# Designing a Minibinder for a DUF5655 Domain

The target is a DUF5655 domain-containing protein from a Clostridiales bacterium, and the site on it sets two chemical problems at once. Its strands present aromatic and aliphatic side chains, which want to be covered by something greasy. Around and between them sit arginines, lysines and histidines, which want negative or polar partners, as do the exposed backbone groups at strand edges. A binder has to satisfy both demands, often within one helical turn.

Everything here is computed, not measured: a model predicts the complexes and scores their interfaces to estimate how binding changes.

Target sequence: MDLAFAELDFFRDGQDKLPIYLALRADFTALAPGCEVRVHKTSISFSAPRPFVYVGFPFRKNYKGWPDRHLVISFNADGPREHPQVVQSTFIRNKLYTIHAVVPYPGELDPELLGMVRFSLHYRNPSGGKT

Starting binder, 83 residues: QNPFGVPVSELLNEDFQFAMEVLEQYMKSMEEEEEDEEDFDKFVDSLGKYTSPAMKKLLKQMKDKGLSAKQMFEELQRLREQQ

The two are predicted to dock like this:
Amino acid sequence: MDLAFAELDFFRDGQDKLPIYLALRADFTALAPGCEVRVHKTSISFSAPRPFVYVGFPFRKNYKGWPDRHLVISFNADGPREHPQVVQSTFIRNKLYTIHAVVPYPGELDPELLGMVRFSLHYRNPSGGKT
Amino acid sequence: QNPFGVPVSELLNEDFQFAMEVLEQYMKSMEEEEEDEEDFDKFVDSLGKYTSPAMKKLLKQMKDKGLSAKQMFEELQRLREQQ
Repeated sequence: MDLAFAELDFFRDGQDKLPIYLALRADFTALAPGCEVRVHKTSISFSAPRPFVYVGFPFRKNYKGWPDRHLVISFNADGPREHPQVVQSTFIRNKLYTIHAVVPYPGELDPELLGMVRFSLHYRNPSGGKT
Repeated sequence: QNPFGVPVSELLNEDFQFAMEVLEQYMKSMEEEEEDEEDFDKFVDSLGKYTSPAMKKLLKQMKDKGLSAKQMFEELQRLREQQ
């Protein structure tokens, strides 16, 4: 699991959150082997070939009840999602929502939440062969 | 400057970060798809639900004036720099 310089640089002012990112990166690259990891200004995207999950710093400091050290993941769904870590489901268009979840730990992602990311992967990247 | 009738002083800094991130993800999720005006209006409402009343009003006024998601993102960036 070799990090690119851009990934390390993304965390230059949030180094305490890097362990959370490393665990997420491991989960997402295992979920989609060979996915493209791209660093943007405010997020890191995982694409296979279309983006299926984003990792970013918290965009709302007033998420009550969450530890200060956390990251936010964003991914797509066909409707709203309910889970203790899901803080937002935003309508995009008919049968397309963006789900935002808080990840305050540097270990394996909650299995239900990882299942939602897996749904996003296949929903955004349906294979032509349906393997 | 107050081009959309919302004083910049009423806008919260965390709402700029949030709205800009959601707009960017919207654009990436839509890619080359054509926007349906009704769906875009619902998106703006859905985004605004998670922001202060001032930001919600600004987003709606930008949409009502015909700004695209990209134009809304750029305008929010410009307004943020005035804070």

This starting design is our first reference. It lays two helices against the target. In the model, helix 1 runs past Phe59, Thr42, Tyr54 and Ile92, while helix 2 covers Phe91 and its neighbors. Each variant changes the reference of the moment.

## 1. D15W

Asp15 sits on helix 1 and forms a salt bridge with the target's Arg60. The mutation puts a large, neutral aromatic ring there.

The D15W variant's affinity for the target is estimated to be far lower than that of the reference, which stays as it is. The model settles on no dependable pose, so there are no new contacts to read. The likely reason is the loss of the negative charge that pairs with Arg60.

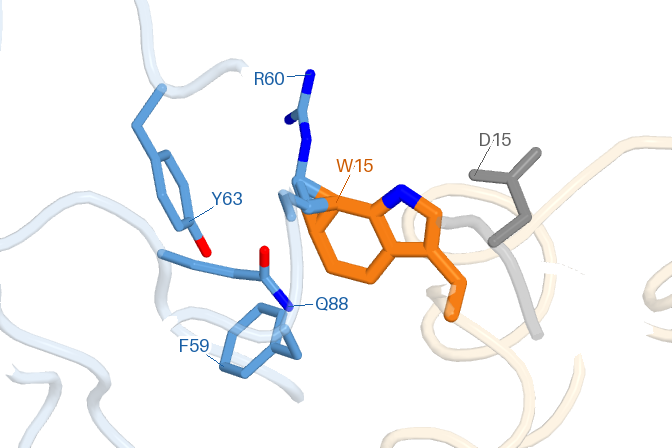
Close-up of D15W, with the old side chain in gray, the new one in orange and the target's Phe59, Arg60, Tyr63 and Gln88 in blue. Here and below, any dashes link polar atoms that lie close in one sampled model; the description keeps to bonds found in a majority of the models.

## 2. E14L

Next door on helix 1, Glu14 only grazes the target's Phe59 and Lys61. Leucine swaps its charge for a greasy side chain.

With E14L, the binder is predicted to bind the target less avidly, and the reference stands. Again the model gives no pose worth trusting. A plausible reading is that a negative side chain suits the neighborhood of Lys61 better than a greasy one, even where contact is slight.

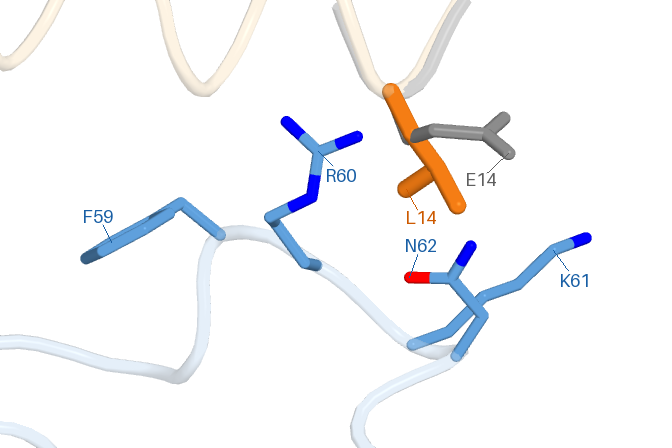
Close-up of E14L, laid onto the earlier design's pose, with the target's Phe59, Arg60, Lys61 and Asn62.

## 3. D39F

We move to helix 2, where Asp39 rests against the target's Phe91 and Arg93. Phenylalanine offers a ring to Phe91 but gives up the charge.

As far as binding the target goes, D39F is predicted to be strongly detrimental. The reference is unchanged. No reliable pose emerges, so the contacts cannot tell us what the ring does. Losing a negative charge beside Arg93 is the simplest explanation.

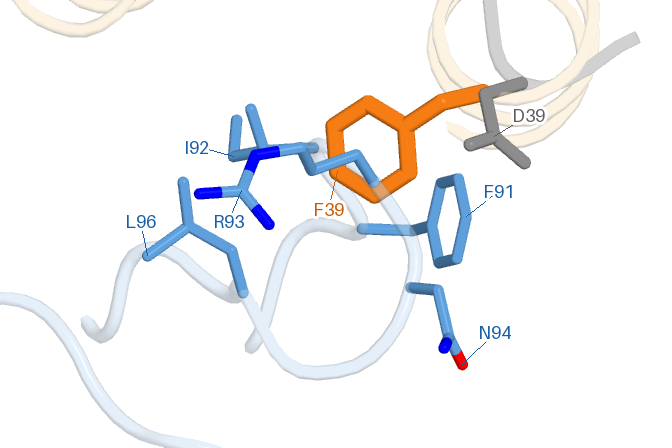
Close-up of D39F, laid onto the earlier design's pose, with the target's Phe91, Ile92, Arg93, Asn94 and Leu96.

## 4. D39R

Same position, same starting contacts with Phe91 and Arg93, but now the charge is reversed from negative to positive.

The D39R variant's affinity is estimated to be far lower than that of the reference, which we keep. The predicted pose is too uncertain to interpret. Here the inference is plain electrostatics: an arginine facing the target's Arg93 should be repelled.

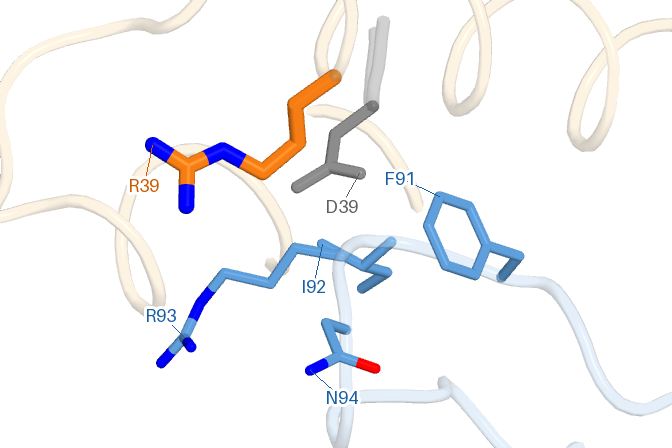
Close-up of D39R with the target's Phe91, Ile92, Arg93 and Asn94.

## 5. V22A

Val22 is on helix 1, lightly touching the target's Gln88, Thr90 and His100. Alanine trims it.

With V22A, the binder may well bind the target just as before, by the model's estimate, and the reference remains. The pose shifts, though. Ala22 now just reaches Ile92, Gln25 hydrogen-bonds to Thr98 instead of Ser74, and Asp39 gains a hydrogen bond to the backbone of Asn94. Meanwhile Phe18 leaves Arg60 and Gln88. Gains and losses probably offset each other.

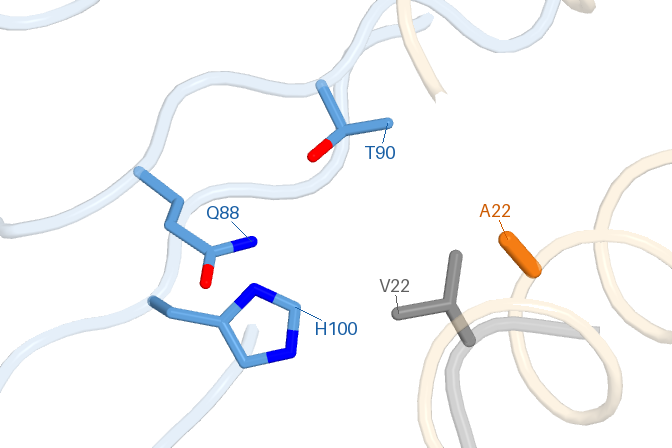
Close-up of V22A with the target's Gln88, Thr90 and His100.

## 6. S46D

Ser46, on helix 2, packs against the target's Phe91 and hydrogen-bonds to that residue's backbone. Aspartate is a little larger and carries a negative charge.

As far as binding the target goes, S46D is predicted to be neutral, so the reference holds. Asp46 keeps the hydrogen bond to the backbone of Phe91 but loses the packing on its side chain. The retained polar contact may be why so little changes.

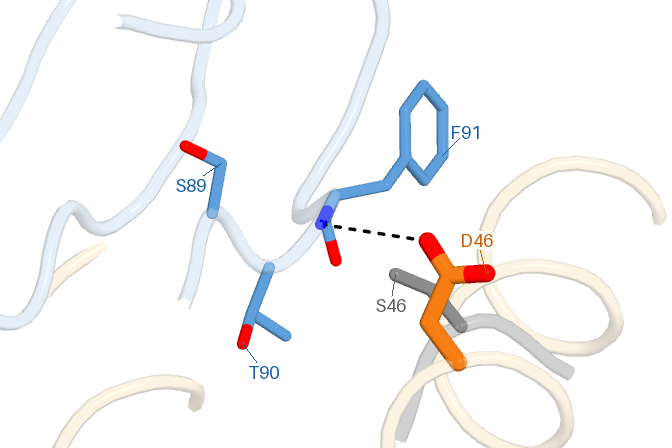
Close-up of S46D with the target's Ser89, Thr90 and Phe91.

## 7. S46L

Now the same serine, with the same packing and hydrogen bond at Phe91, becomes leucine: bulkier, and with no polar group to offer.

The S46L variant's affinity is estimated to be far lower than that of the reference, which is retained. The model cannot place the complex with confidence. Leucine's side chain cannot hydrogen-bond, and its greasy bulk seems a poor match for this spot.

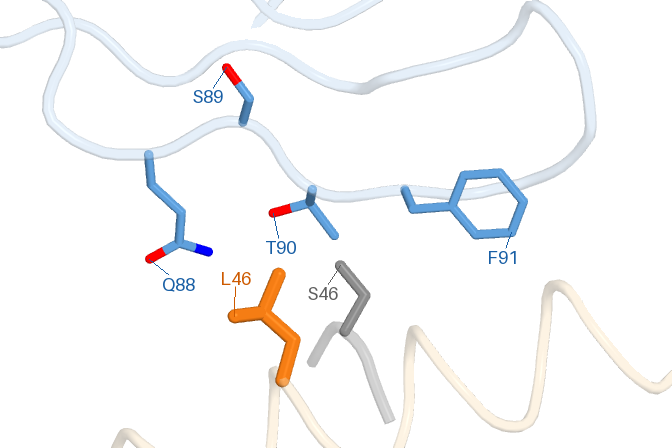
Close-up of S46L with the target's Gln88, Ser89, Thr90 and Phe91.

## 8. E33L

Glu33 lies in the loop after helix 1. It packs against the target's Arg93 and forms a salt bridge with it. Leucine removes the charge.

With E33L, the binder is expected to bind the target less avidly; the reference does not move. There is no trustworthy pose to inspect. The lost salt bridge is the natural suspect.

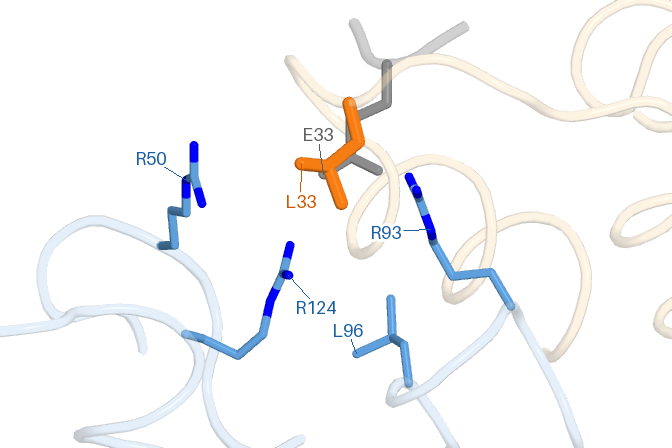
Close-up of E33L with the target's Arg50, Arg93, Leu96 and Arg124.

## 9. F43V

Phe43 on helix 2 packs on three target residues in a row: Thr90, Phe91 and Ile92. Valine is still greasy, but much smaller and not aromatic.

As far as binding the target goes, F43V is predicted to be detrimental, and we stay with the reference. The modelled pose is not dependable. Valine probably leaves part of this greasy surface uncovered.

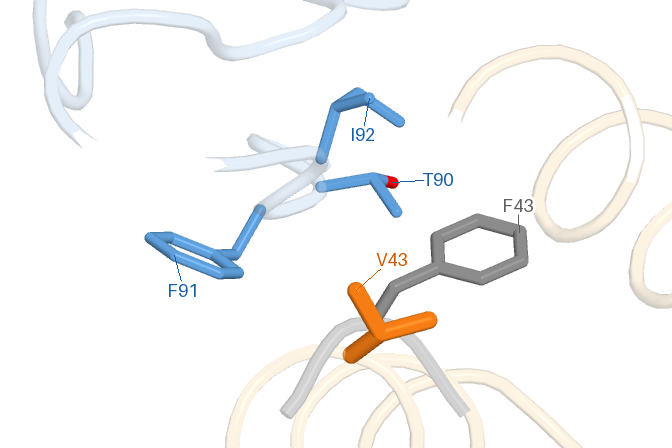
Close-up of F43V with the target's Thr90, Phe91 and Ile92.

## 10. M30G

Met30, on helix 1, packs on the target's Ile92 and Arg93. Glycine removes the side chain altogether.

The M30G variant's affinity is estimated to be close to that of the reference, which stays. Gly30 only skims Arg93. However, Tyr26 now packs on Arg93 and makes a hydrogen bond to it through its own backbone, and Gln25 hydrogen-bonds to Thr98, while Phe43 lets go of Thr90. Tyr26 may be covering for the missing methionine.

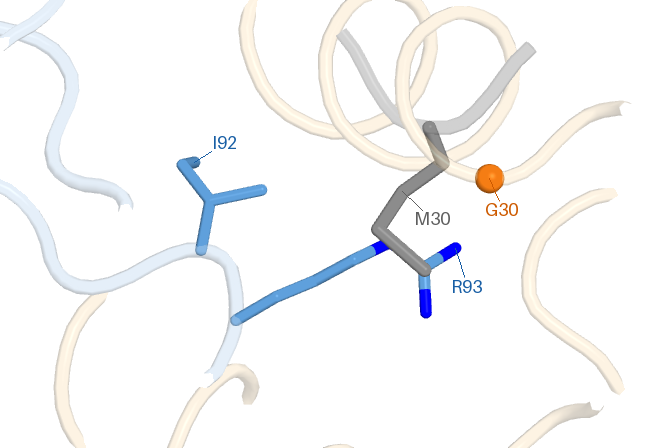
Close-up of M30G with the target's Ile92 and Arg93.

## 11. F43N

Back to Phe43 and its packing on Thr90, Phe91 and Ile92. Asparagine is small and polar.

With F43N, the binder may well bind the target just as before, according to the model; the reference is kept. Asn43 hydrogen-bonds to the backbone of Phe91 and Ile92, an option valine lacks, and this could compensate for the lost ring. Elsewhere, Glu14 packs on Arg60 and Val22 on Thr90, Met30 leaves Ile92, and Gln25 trades Ser74 for Thr98.

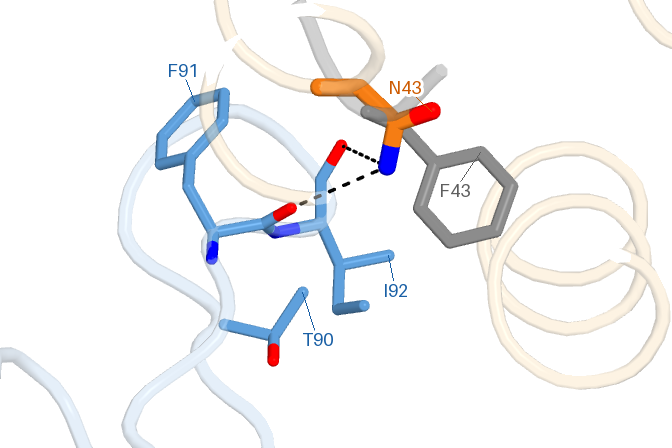
Close-up of F43N with the target's Thr90, Phe91 and Ile92.

## 12. D39S

Asp39 again, resting on Phe91 and Arg93. Serine is small and polar but uncharged.

As far as binding the target goes, D39S is predicted to be detrimental, and the reference carries on. The model offers no firm pose. Serine keeps polarity but not charge, which again points to the negative charge near Arg93.

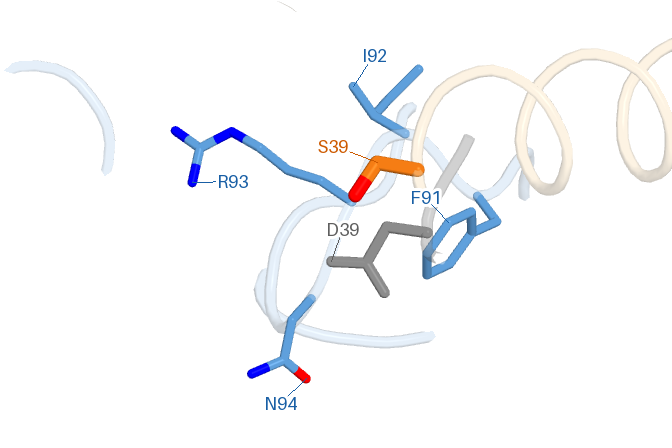
Close-up of D39S with the target's Phe91, Ile92, Arg93 and Asn94.

## 13. D39L

One more change to Asp39 and its contacts with Phe91 and Arg93: leucine, greasy and uncharged.

The D39L variant's affinity is estimated to be far lower than that of the reference, which remains. No pose can be relied on. A greasy side chain cannot answer Arg93's charge, whatever it might offer Phe91.

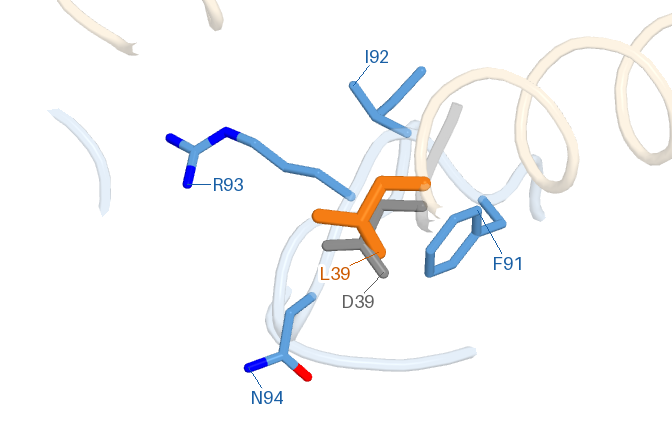
Close-up of D39L with the target's Phe91, Ile92, Arg93 and Asn94.

## 14. S46Q

We return to Ser46, which packs on Phe91 and hydrogen-bonds to its backbone. Glutamine is longer but still polar.

With S46Q, the binder is predicted to bind the target about as before, and the reference stands. Gln46 still packs on Phe91 but drops the hydrogen bond, while Glu24 gains one to Thr42. Polar side chains appear tolerable here even without that bond.

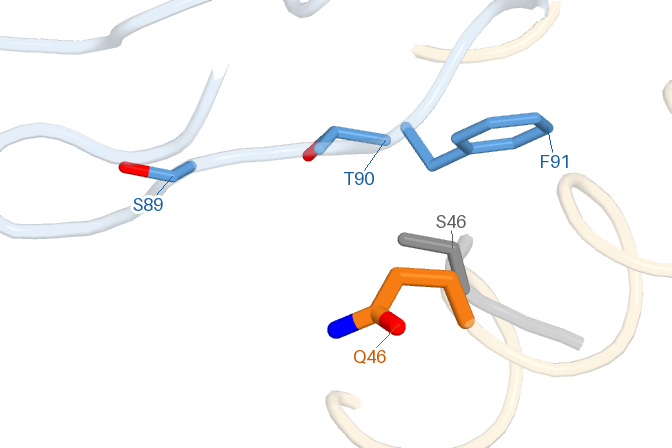
Close-up of S46Q with the target's Ser89, Thr90 and Phe91.

## 15. V22I

Val22, with its light touch on Gln88, Thr90 and His100, now grows by one carbon to isoleucine.

As far as binding the target goes, V22I is predicted to be neutral; the reference is unchanged. Ile22 still makes only light contact, with Thr90 and His100. So small a change in a greasy side chain at a lightly touched spot plausibly matters little.

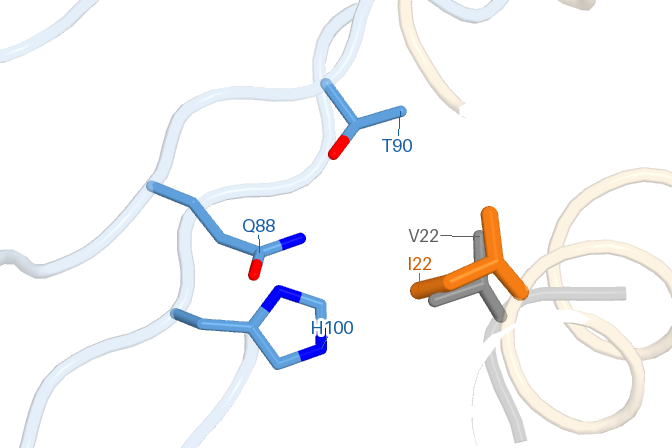
Close-up of V22I with the target's Gln88, Thr90 and His100.

## 16. K28D

Lys28 is on helix 1, packed on the target's Tyr54. Aspartate is shorter and flips the charge from positive to negative.

The K28D variant's affinity is estimated to be far higher than that of the reference, so K28D becomes the new reference. Asp28 forms a salt bridge with Arg38, hydrogen-bonds to Tyr54, and packs on Tyr54 and His40. Nearby, Glu21 packs on Thr42, and Glu24 packs on His40 and hydrogen-bonds to the backbone of Lys41. Phe18 gives up Arg60 and Phe43 gives up Phe91. The likely driver is a negative charge where the target is positive.

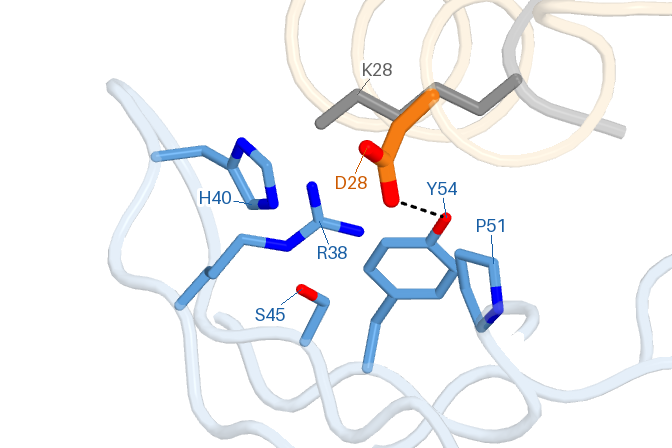
Close-up of K28D with the target's Arg38, His40, Ser45, Pro51 and Tyr54.

## 17. S29M

Building on K28D, we turn to its neighbor. Ser29 touches the target only through its backbone, which hydrogen-bonds to Tyr54 and Arg124. Methionine adds a long, greasy side chain.

With S29M, the binder is predicted to bind the target more avidly, and K28D + S29M is now the reference. Met29 packs on Tyr54, Asn76, Ile92 and Thr98, and its backbone keeps the bond to Arg124. Phe43 packs on Phe91 again and Ser46 reaches Thr90, while Met30 leaves Leu96. The added greasy contact probably accounts for the gain.

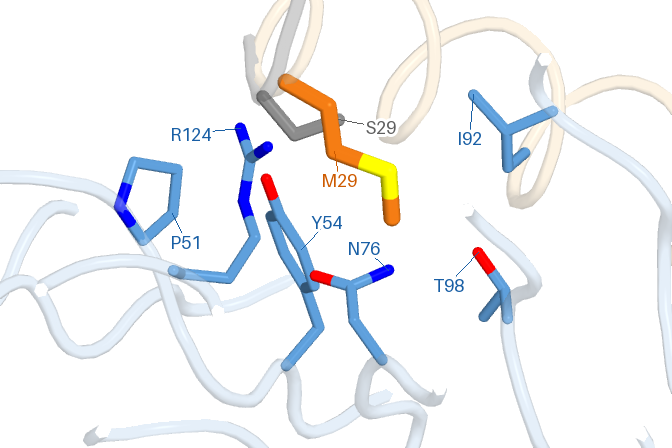
Close-up of S29M with the target's Pro51, Tyr54, Asn76, Ile92, Thr98 and Arg124.

## 18. E21M

In this reference, Glu21 on helix 1 packs on the target's Thr42, Gly56 and Phe59, and hydrogen-bonds to the backbone of Phe57. Methionine is of similar length but uncharged.

As far as binding the target goes, E21M is predicted to be neutral, and K28D + S29M remains the reference. Met21 holds on to Thr42 and Phe59 but loses Gly56 and the hydrogen bond. Tyr50 gains a hydrogen bond to the backbone of Ser89, and Ser46 leaves Thr90. The packing that survives may be enough.

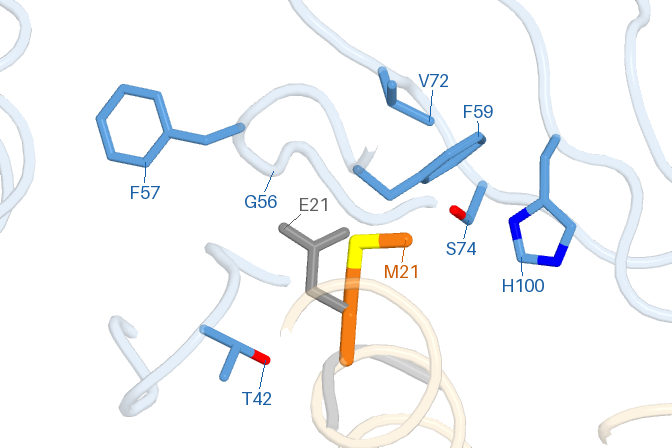
Close-up of E21M with the target's Thr42, Gly56, Phe57, Phe59, Val72, Ser74 and His100.

## 19. D41N

Asp41 is on helix 2 and has no steady contact with the target. Asparagine keeps the shape and drops the charge.

The D41N variant's affinity is estimated to be close to that of the reference, which stays K28D + S29M. Asn41 makes no steady contact either, which fits the lack of any effect.

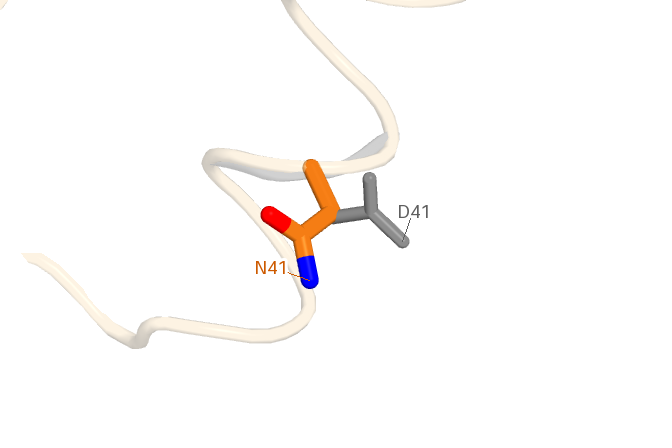
Close-up of D41N, where no target residue is close enough to be drawn.

## The best design

The best design overall is K28D + S29M, predicted to bind far better than the starting design, in a pose the model holds with confidence.

Final sequence: QNPFGVPVSELLNEDFQFAMEVLEQYMDMMEEEEEDEEDFDKFVDSLGKYTSPAMKKLLKQMKDKGLSAKQMFEELQRLREQQ

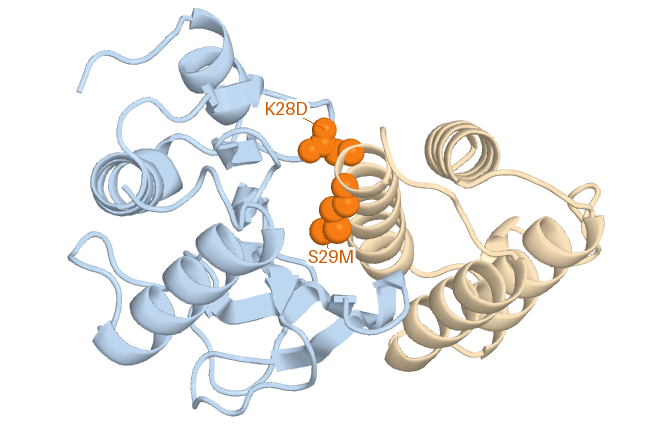
The whole final complex, with the target in pale blue, the binder in pale orange and the side chains that differ from the start as orange spheres.

## What this target wants from a binder

The predictions favor negative charge opposite the target's arginines. Position 28 wants an aspartate for Arg38, at least in preference to lysine. Position 39 is the most thoroughly tested: phenylalanine, arginine, leucine and serine all look worse than aspartate beside Arg93. Positions 15 and 33 also favor their acids, near Arg60 and Arg93, though each rests on a single replacement, as does the milder case for glutamate at 14.

Greasy side chains pay off where they meet a greasy patch. Position 29 favors methionine over serine, against Tyr54 and Ile92. Position 43 works with phenylalanine, or with asparagine bonding to the strand's backbone, but not with valine. Position 46 accepts serine, aspartate or glutamine and should not be leucine.

Other positions look forgiving: 22 accepts alanine or isoleucine, 30 accepts even glycine, 21 accepts methionine, and 41 lies away from the interface. Several of these swaps came with rearranged contacts elsewhere, so tolerance at one site may depend on its neighbors.

What to avoid, then, is trading an acid beside an arginine for grease or positive charge, and assuming that more grease always helps. These remain a model's preferences, and only an experiment can say whether the design binds.